The target is a TfoX/Sxy family protein from Actinomycetes, and the sequence shown may be one domain of it. The binder is a nanobody of 123 residues, which meets the target through three loops, CDR1, CDR2 and CDR3. Residues are numbered sequentially along each chain shown.

Target sequence: MAYDEDVADRIREALSGEVVREQRMFGGLSFMVHEKMVAALNGDRVLLRCAAERAEELIEDEGADPAMMRGKEMAKGWIEVDLSRFGSAEDTGFWITAALDHNRAVTGN

Starting nanobody: QVQLQESGGGLVQAGGSLRLSCAASGQTLNVATMGWFRQAPGKEREFVALINRFLDFEYYADSVQGRFTISRDNAETTVYLQMNSLKPEDTAVYYCAAVNNSTSTDPSAYAYWGQGTQVTVSS

Predicted complex (target, then binder):
Amino acid sequence: MAYDEDVADRIREALSGEVVREQRMFGGLSFMVHEKMVAALNGDRVLLRCAAERAEELIEDEGADPAMMRGKEMAKGWIEVDLSRFGSAEDTGFWITAALDHNRAVTGN
Amino acid sequence: QVQLQESGGGLVQAGGSLRLSCAASGQTLNVATMGWFRQAPGKEREFVALINRFLDFEYYADSVQGRFTISRDNAETTVYLQMNSLKPEDTAVYYCAAVNNSTSTDPSAYAYWGQGTQVTVSS
């Protein structure tokens, strides 16, 4: 397994009000809502897609990092968060809410 | 179960432009990455550009950075390669490729391939 199954279950629970499609990608597990990625669980990091302004706040104030792919910074709004920040339903809910807010805004849901 | 069809190749003078298209059909829902590779006579197939539609991420070989642009249509069934400032060294057969779960620049990571389209750049 290339991803923490307990964290995957907490993410599933945080997304329980949504129709979610899971897809294995990048050696981990990705969660799509309305065919846009909300979260990806890969090793000891969780990738999240947030609004650009929210991502800046989370990086500055909550210990998130700008997301990187192939040594290149991804578009604004992509952040990576250490797996340890997903240790409880409450903590997981905090991060997933940030990603869902963006998802709803861009998909009109 | 994914079929890829390239179009748009041809003969162009150095400094000119061409736009290649790659239409994907079949079971495309899970296709994360589409890319372009090229092969000149006597050379190995080399990476040109890729786009990952779930990450909105594009990546280019150093030799084409700033001259070529990969893009996709809103329905995400067609990918384009806009080739500007073409050089004779860009002469090759260009192949479209696709894969469900990678952003690799290695041809061996790609599961689906088109038949190729010839691009010839004359001086």

The structures here are model-generated, and the binding effects are predictions from scoring those interfaces; nothing is measured, and whether any design binds is unknown.

In the starting model, CDR2 covers a largely greasy patch. Binder F54 rests on the target's M25 and M32, L55 reaches F26, M37, M74 and W78, and F57 lies over M69, R70 and K72. Beside them, D56 forms a salt bridge with the target's R49, and Y59 stacks against R70. In CDR1, L29 touches R21 and N30 hydrogen-bonds to R21 and Q23. In CDR3, N100, N101 and T103 make backbone hydrogen bonds to Q23, F26 and R70. Each design below edits the incumbent, the best design so far, and replaces it only when predicted to be better.

## Design 1: positions 54, 57 and 59

This design makes three edits in CDR2: F54Y, F57I and Y59E. If it is tested, it should come out behind the incumbent, which stays. F54 sits on the target's M25 and M32, F57 on M69, R70 and K72, and Y59 on R70. The model places none of the replacements reliably, so their new contacts are unknown. One plausible cost is the polar hydroxyl that F54Y brings to a pair of methionines.

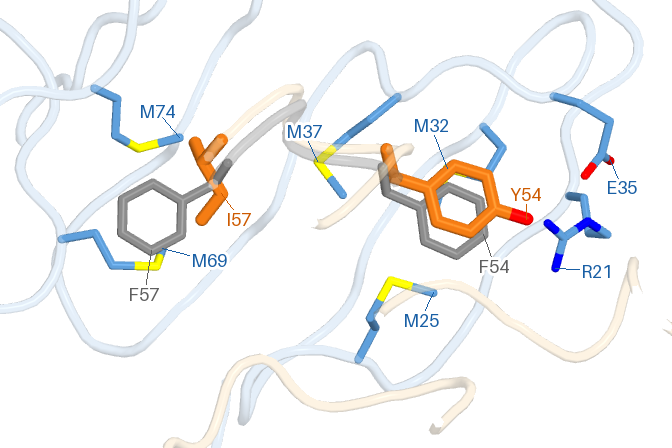
Close-up of F54Y and F57I near target residues M25, M32 and M69, with the old side chains in gray, the new ones in orange and the target's residues in blue. Here and below, any dashes link polar atoms that lie close in one sampled model; a bond that most other predictions lack is treated as absent in the text.

## Design 2: positions 29, 54 and 56

The edits are L29D in CDR1 with F54S and D56L in CDR2. Once they are introduced, the predicted interaction with the target weakens greatly, and the incumbent stands. L29 touches the target's R21, F54 covers M25 and M32, and D56 pairs with R49. No dependable position emerges for the new residues. D56L probably hurts by leaving the positive charge of R49 without its partner, though the three edits are not separated.

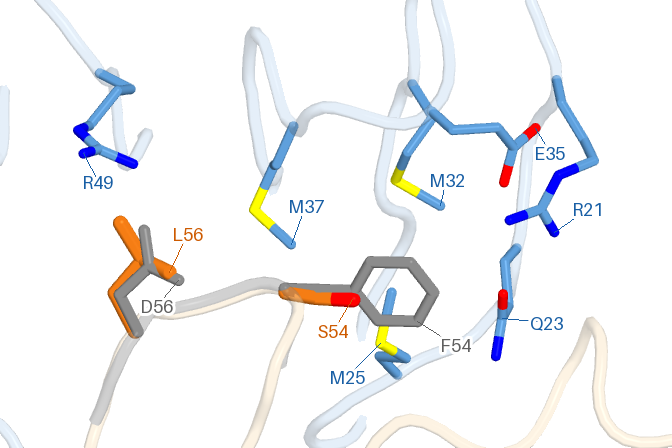
Close-up of F54S and D56L, laid onto the earlier design's pose, near target residues M25, M32 and R49.

## Design 3: positions 30, 54 and 103

Here N30T in CDR1, F54W in CDR2 and T103Q in CDR3 are combined. For this variant, the interface is predicted to bind far worse, so the incumbent is kept. N30 holds the target's R21 and Q23, F54 rests on M25 and M32, and T103 makes a backbone hydrogen bond to R70. The modelled loops are too uncertain to show what replaces these contacts. Tryptophan is larger than phenylalanine and may not fit over the two methionines.

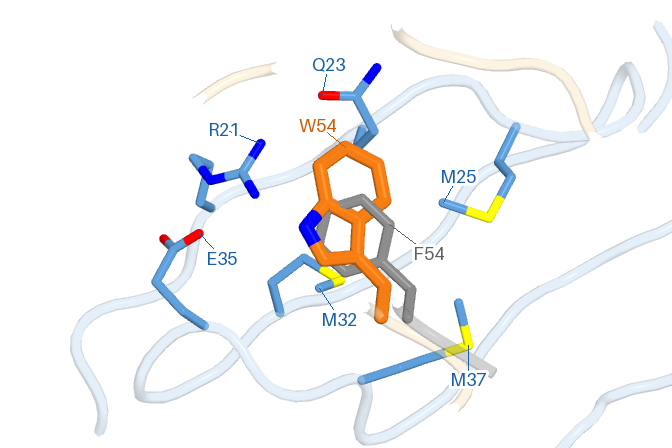
Close-up of F54W near target residues M25, M32 and M37.

## Design 4: positions 29, 30 and 55

Two CDR1 edits, L29N and N30L, join L55W in CDR2. Together they are predicted to compromise affinity for the target, and the incumbent remains. L29 and N30 sit at the target's R21 and Q23, while L55 fills a greasy site formed by F26, M37, M74 and W78. The new side chains have no trustworthy placement. The bulk of tryptophan at 55 is a possible cause, but the CDR1 edits may contribute as much.

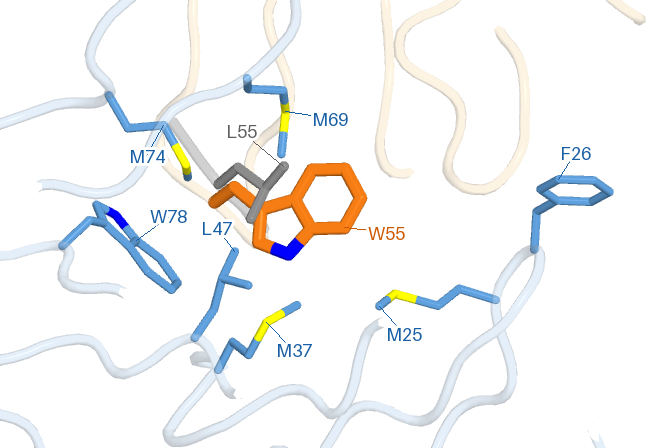
Close-up of L55W near target residues F26, M37, M74 and W78.

## Design 5: positions 55 and 103

This design pairs L55Y in CDR2 with T103Y in CDR3. If it is tested, it should come out roughly level with the incumbent, which is retained. Y55 keeps the target's M37 and M74, gains L47 and M69, and gives up F26 and W78. Y103 now lies against F26, M69 and R70, but the backbone hydrogen bond from T103 to R70 goes, as does the one from E58 to K72. The added aromatic contact may be offset by these losses.

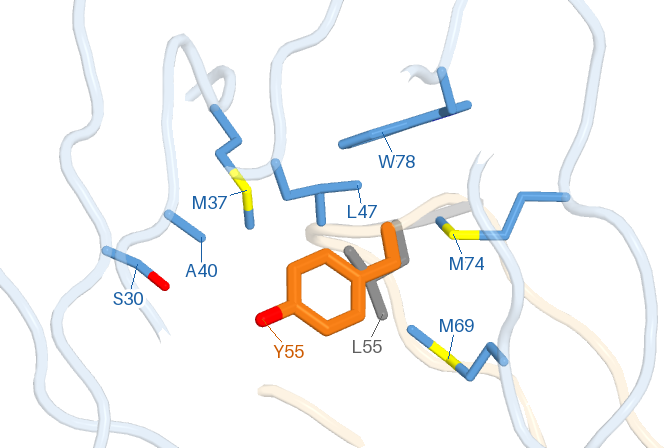
Close-up of L55Y near target residues M37, L47, M69 and M74.

## Design 6: positions 59, 101 and 102

The edits are Y59F in CDR2 with N101R and S102Q in CDR3. Once they are introduced, the interaction is predicted to weaken greatly, and the incumbent stays. Y59 stacks on the target's R70, N101 touches M25 and shares a backbone-to-backbone hydrogen bond with F26, and S102 only grazes F26. The model does not resolve the edited residues. Arginine is much longer than asparagine, and may be hard to accommodate so close to M25 and F26.

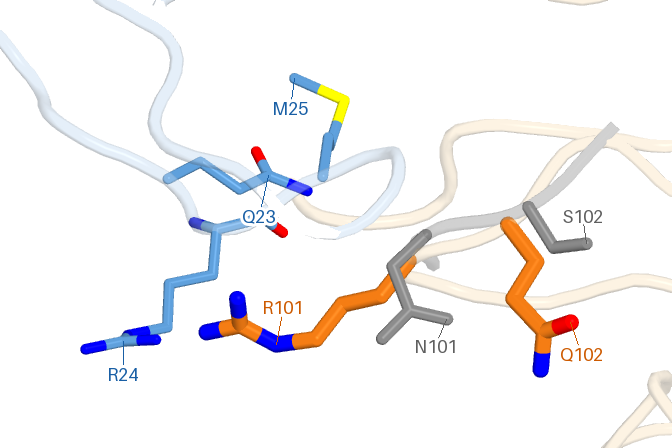
Close-up of N101R and S102Q, laid onto the earlier design's pose, near target residues Q23, R24 and M25.

## Design 7: positions 29 and 30

Both edits, L29R and N30R, fall in CDR1. For this variant, the interface is predicted to bind worse, and the incumbent is unchanged. L29 lies against the target's R21, and N30 hydrogen-bonds to R21 and Q23. Where the two arginines settle is unclear. Repulsion from R21, which is also positive, may contribute, but without resolved contacts this stays tentative.

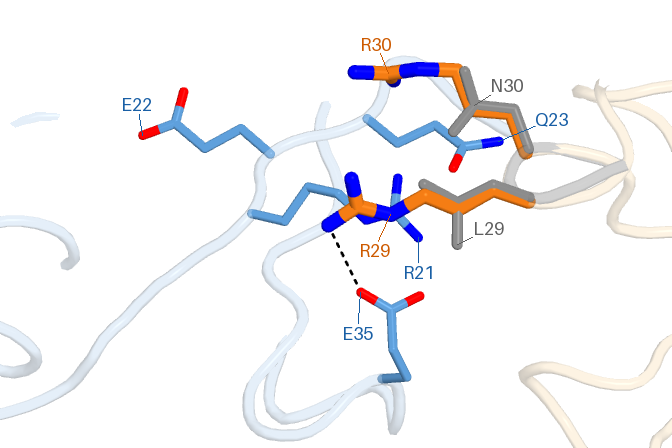
Close-up of L29R and N30R near target residues R21, Q23 and E35.

## Design 8: positions 55 and 101

L55Y in CDR2 returns, now with N101D in CDR3. The pair is predicted to leave affinity for the target about the same, so the incumbent holds its place. Y55 keeps the target's F26, M37 and M74 and trades W78 for L47 and M69. D101 still touches M25 but loses the backbone hydrogen bond to F26, and neighbouring N100 loses its own to Q23. Wider contact at 55 may be balanced by the weaker hold of CDR3.

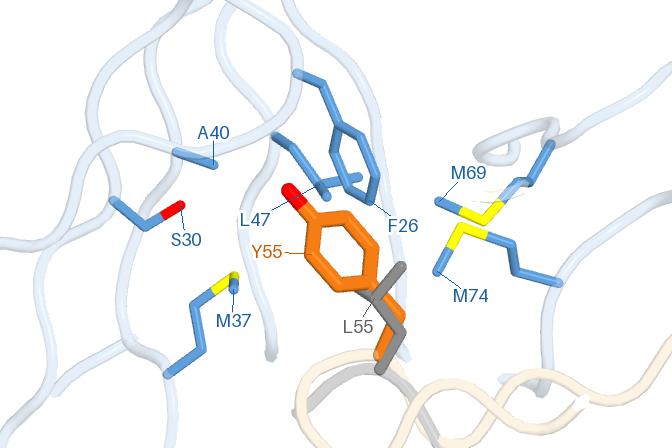
Close-up of L55Y near target residues F26, M37, L47 and M69.

## Design 9: positions 30, 52 and 101

This design combines N30R in CDR1, N52L in CDR2 and N101D in CDR3. If it is tested, it should come out ahead of the incumbent, and it takes over that role. R30 sits close to the like-charged R21 of the target, yet keeps the backbone hydrogen bond to Q23 and the contact with its side chain. N52 hardly met F26, whereas L52 rests on M69. D101 keeps both of N101's contacts, with M25 and F26. T103 gains F26, while F54 gives up M32. Greasy L52 against M69 is the clearest new contact and a plausible source of the gain, though no variant isolates it.

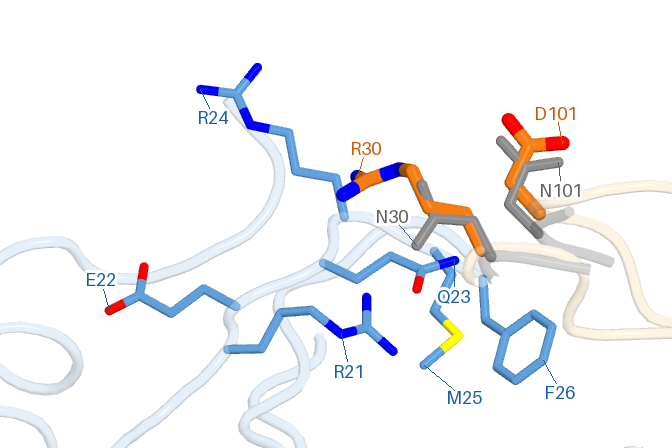
Close-up of N30R and N101D near target residues R21, Q23, M25 and F26.

## Design 10: positions 55 and 103

L55Y and T103Y, the pair from design 5, are made again on the new incumbent. Once they are introduced, the predicted interaction strengthens, and this design is carried forward. Y55 now spans the target's M25, F26, M37, L47, M69 and M74 and hydrogen-bonds to S30. Y103 lies on F26, M69 and R70 and, unlike in design 5, keeps the backbone hydrogen bond to R70. D56 gains contact and a hydrogen bond with W78, and the side chain of D101 bonds to the backbone of F26. N100 loses its bond to Q23. The same edits were level before, so their value appears to depend on the surrounding loops.

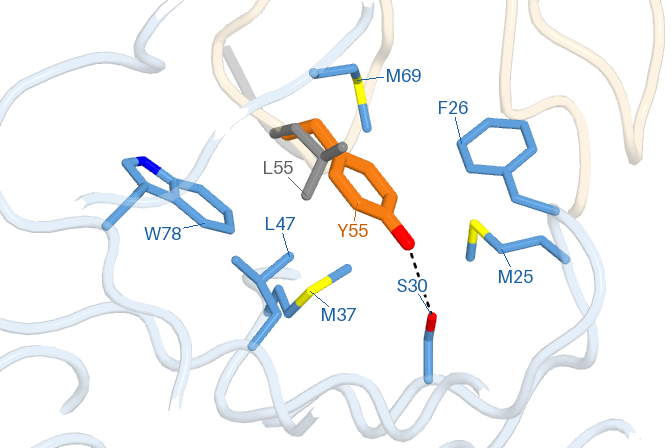
Close-up of L55Y near target residues M25, S30, M37, L47 and M69.

## Design 11: positions 29 and 58

The edits are L29R in CDR1 and E58Q in CDR2. For this variant, the interface is predicted to bind about as well as before, and the incumbent stays. R29 still touches the target's R21, now as a like charge, but forms a salt bridge with E35. Q58 makes a backbone hydrogen bond to K72, which E58 scarcely met, and binder E76 pairs with K36. At position 29, attraction to E35 may offset repulsion from R21.

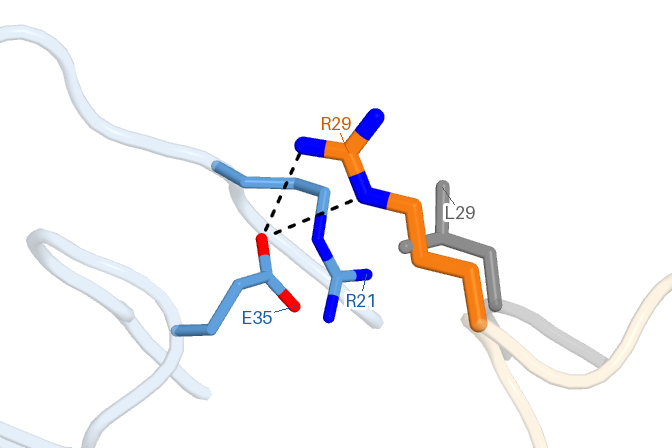
Close-up of L29R near target residues R21 and E35.

## Design 12: positions 32, 54 and 59

A32V in CDR1 is joined by F54M and Y59Q in CDR2. Together they are predicted to compromise affinity for the target severely, and the incumbent is kept. V32 holds the target's F26 and adds M25, M54 touches M25 and M32, and Q59 replaces stacking on R70 with a hydrogen bond. Nearby, Y55 gains W78 but loses its bond to S30, and R53 comes close to R21. These contacts do not explain so large a drop; the loss of two aromatic rings may be part of it.

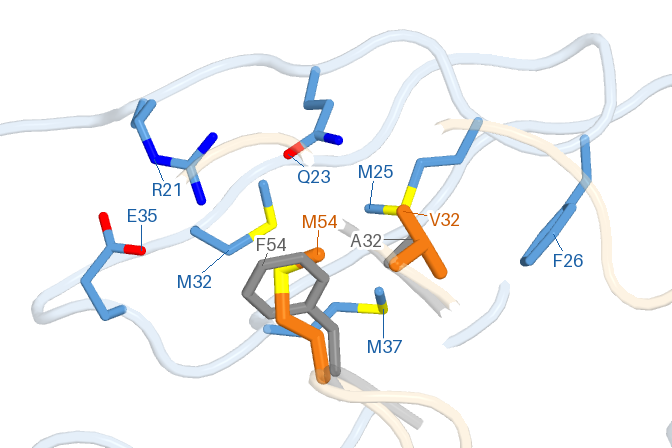
Close-up of A32V and F54M near target residues M25, F26 and M32.

## Design 13: positions 30, 55 and 56

This design carries R30Y in CDR1 with Y55W and D56K in CDR2. If it is tested, it should come out far behind the incumbent, which remains. R30 holds Q23, Y55 spans the greasy patch and bonds to S30, and D56 pairs with the target's R49 and bonds to W78. The new side chains cannot be placed with any assurance. D56K probably sets a positive charge against R49 where there was an attraction.

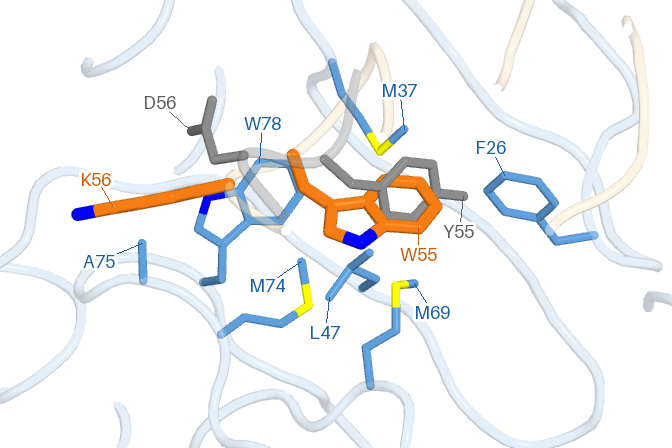
Close-up of Y55W and D56K, laid onto the earlier design's pose, near target residues M37, L47, M69 and W78.

## Design 14: positions 29, 56 and 57

The edits are L29D in CDR1 with D56E and F57S in CDR2. Once they are introduced, the predicted interaction strengthens, and this design becomes the incumbent. D29 makes a backbone hydrogen bond to the target's R21. E56 keeps the salt bridge with R49 and the contact with W78, though not the hydrogen bond there. S57 gives up M69, R70 and K72 and scarcely meets M74. Elsewhere, A32 reaches M25, the side chain of Y59 bonds to the backbone of M69, and N100 regains Q23, while Y55, D101 and Y103 each lose a hydrogen bond. Keeping the negative charge at 56 probably helps the combination hold, but the gain cannot be assigned to one edit.

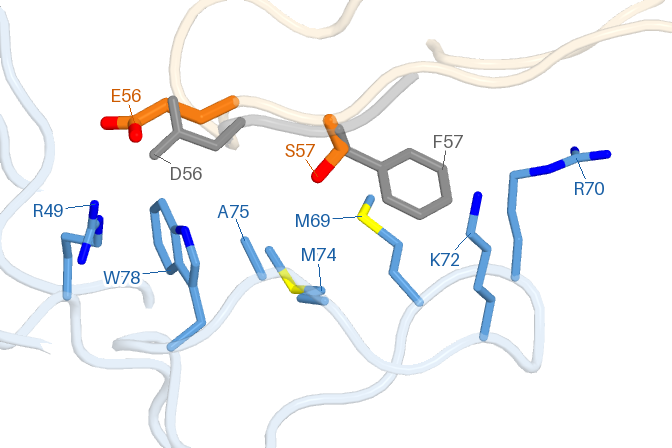
Close-up of D56E and F57S near target residues R49, M69, R70, K72 and W78.

## Design 15: positions 52, 53 and 56

Three CDR2 edits are made: L52I, R53N and E56W. For this variant, the interface is predicted to bind far worse, and the incumbent stays. L52 rests on the target's F26 and M69, R53 forms a salt bridge with E35, and E56 forms one with R49. The replacements have no settled position in the model. Isoleucine is as greasy as leucine, so the loss of two charged partners is the likelier cause.

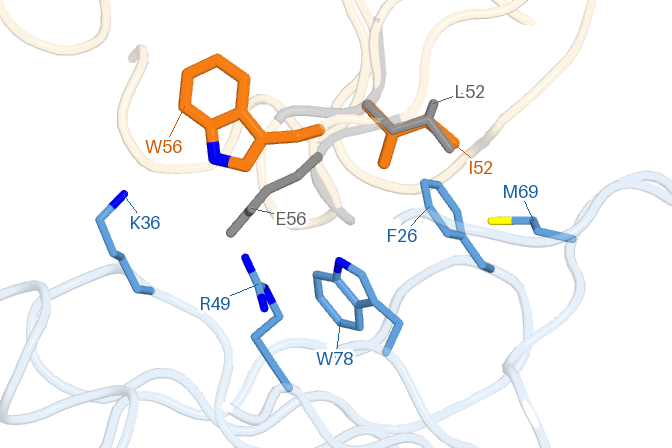
Close-up of L52I and E56W, laid onto the earlier design's pose, near target residues F26, R49, M69 and W78.

## Design 16: positions 53, 56 and 101

R53L and E56W in CDR2 are combined with D101W in CDR3. Together they are predicted to compromise affinity for the target severely, and the incumbent is retained. R53 and E56 again give up their salt bridges with the target's E35 and R49. D101, which touches M25 and shares a backbone hydrogen bond with F26, becomes a far bulkier residue, and the model cannot place it securely. The lost charges probably matter here too, with the bulk at 101 a possible further cost.

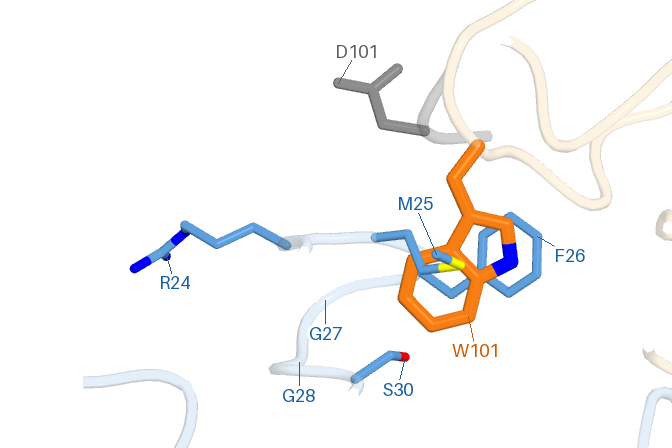
Close-up of D101W, laid onto the earlier design's pose, near target residues M25, F26, G27 and S30.

## The best design and what the target wants

The best design overall is design 14, predicted to be far better than the starting nanobody. It carries L29D, N30R, N52L, L55Y, D56E, F57S, N101D and T103Y.

Final nanobody: QVQLQESGGGLVQAGGSLRLSCAASGQTDRVATMGWFRQAPGKEREFVALILRFYESEYYADSVQGRFTISRDNAETTVYLQMNSLKPEDTAVYYCAAVNDSYSTDPSAYAYWGQGTQVTVSS

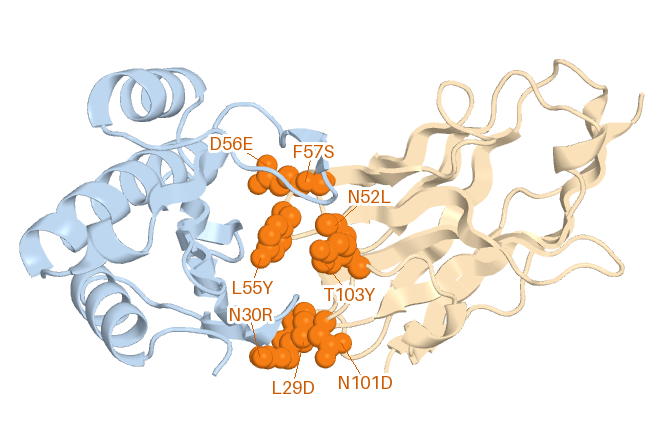
The whole final complex, with the target in pale blue, the binder in pale orange and the side chains that differ from the start as orange spheres.

The predictions favor a binder that fills the target's greasy patch and answers the charges around it. Position 55 is central: tyrosine suits the surface around M25, F26, M37, L47, M69 and M74, level in two designs and part of a gain in a third, whereas both designs with tryptophan there fall behind. Position 54 is best left as phenylalanine, since tyrosine, serine, tryptophan and methionine all appear in losing designs, though never alone. A greasy leucine at 52 and a tyrosine at 103 extend the cover over F26 and M69.

Position 56 needs a negative charge facing R49. Aspartate and glutamate serve, while leucine, lysine and tryptophan occur only in designs that do far worse. Arginine at 53, facing E35, also looks worth keeping, although it is only ever replaced together with E56. Tyrosine at 59 is likewise safest unchanged, as every design that alters it loses.

Position 101 takes a small asparagine or aspartate beside M25 and F26; arginine and tryptophan there accompany large losses. CDR1 is harder to read. Arginine at 30 and aspartate at 29 belong to the best design, yet each also appears in a losing one, so their worth seems to depend on their companions. Position 57 can apparently give up its aromatic ring, at least alongside the other edits of design 14. The things to avoid, then, are excess bulk at 55 and 101, and a lost or reversed charge at 56.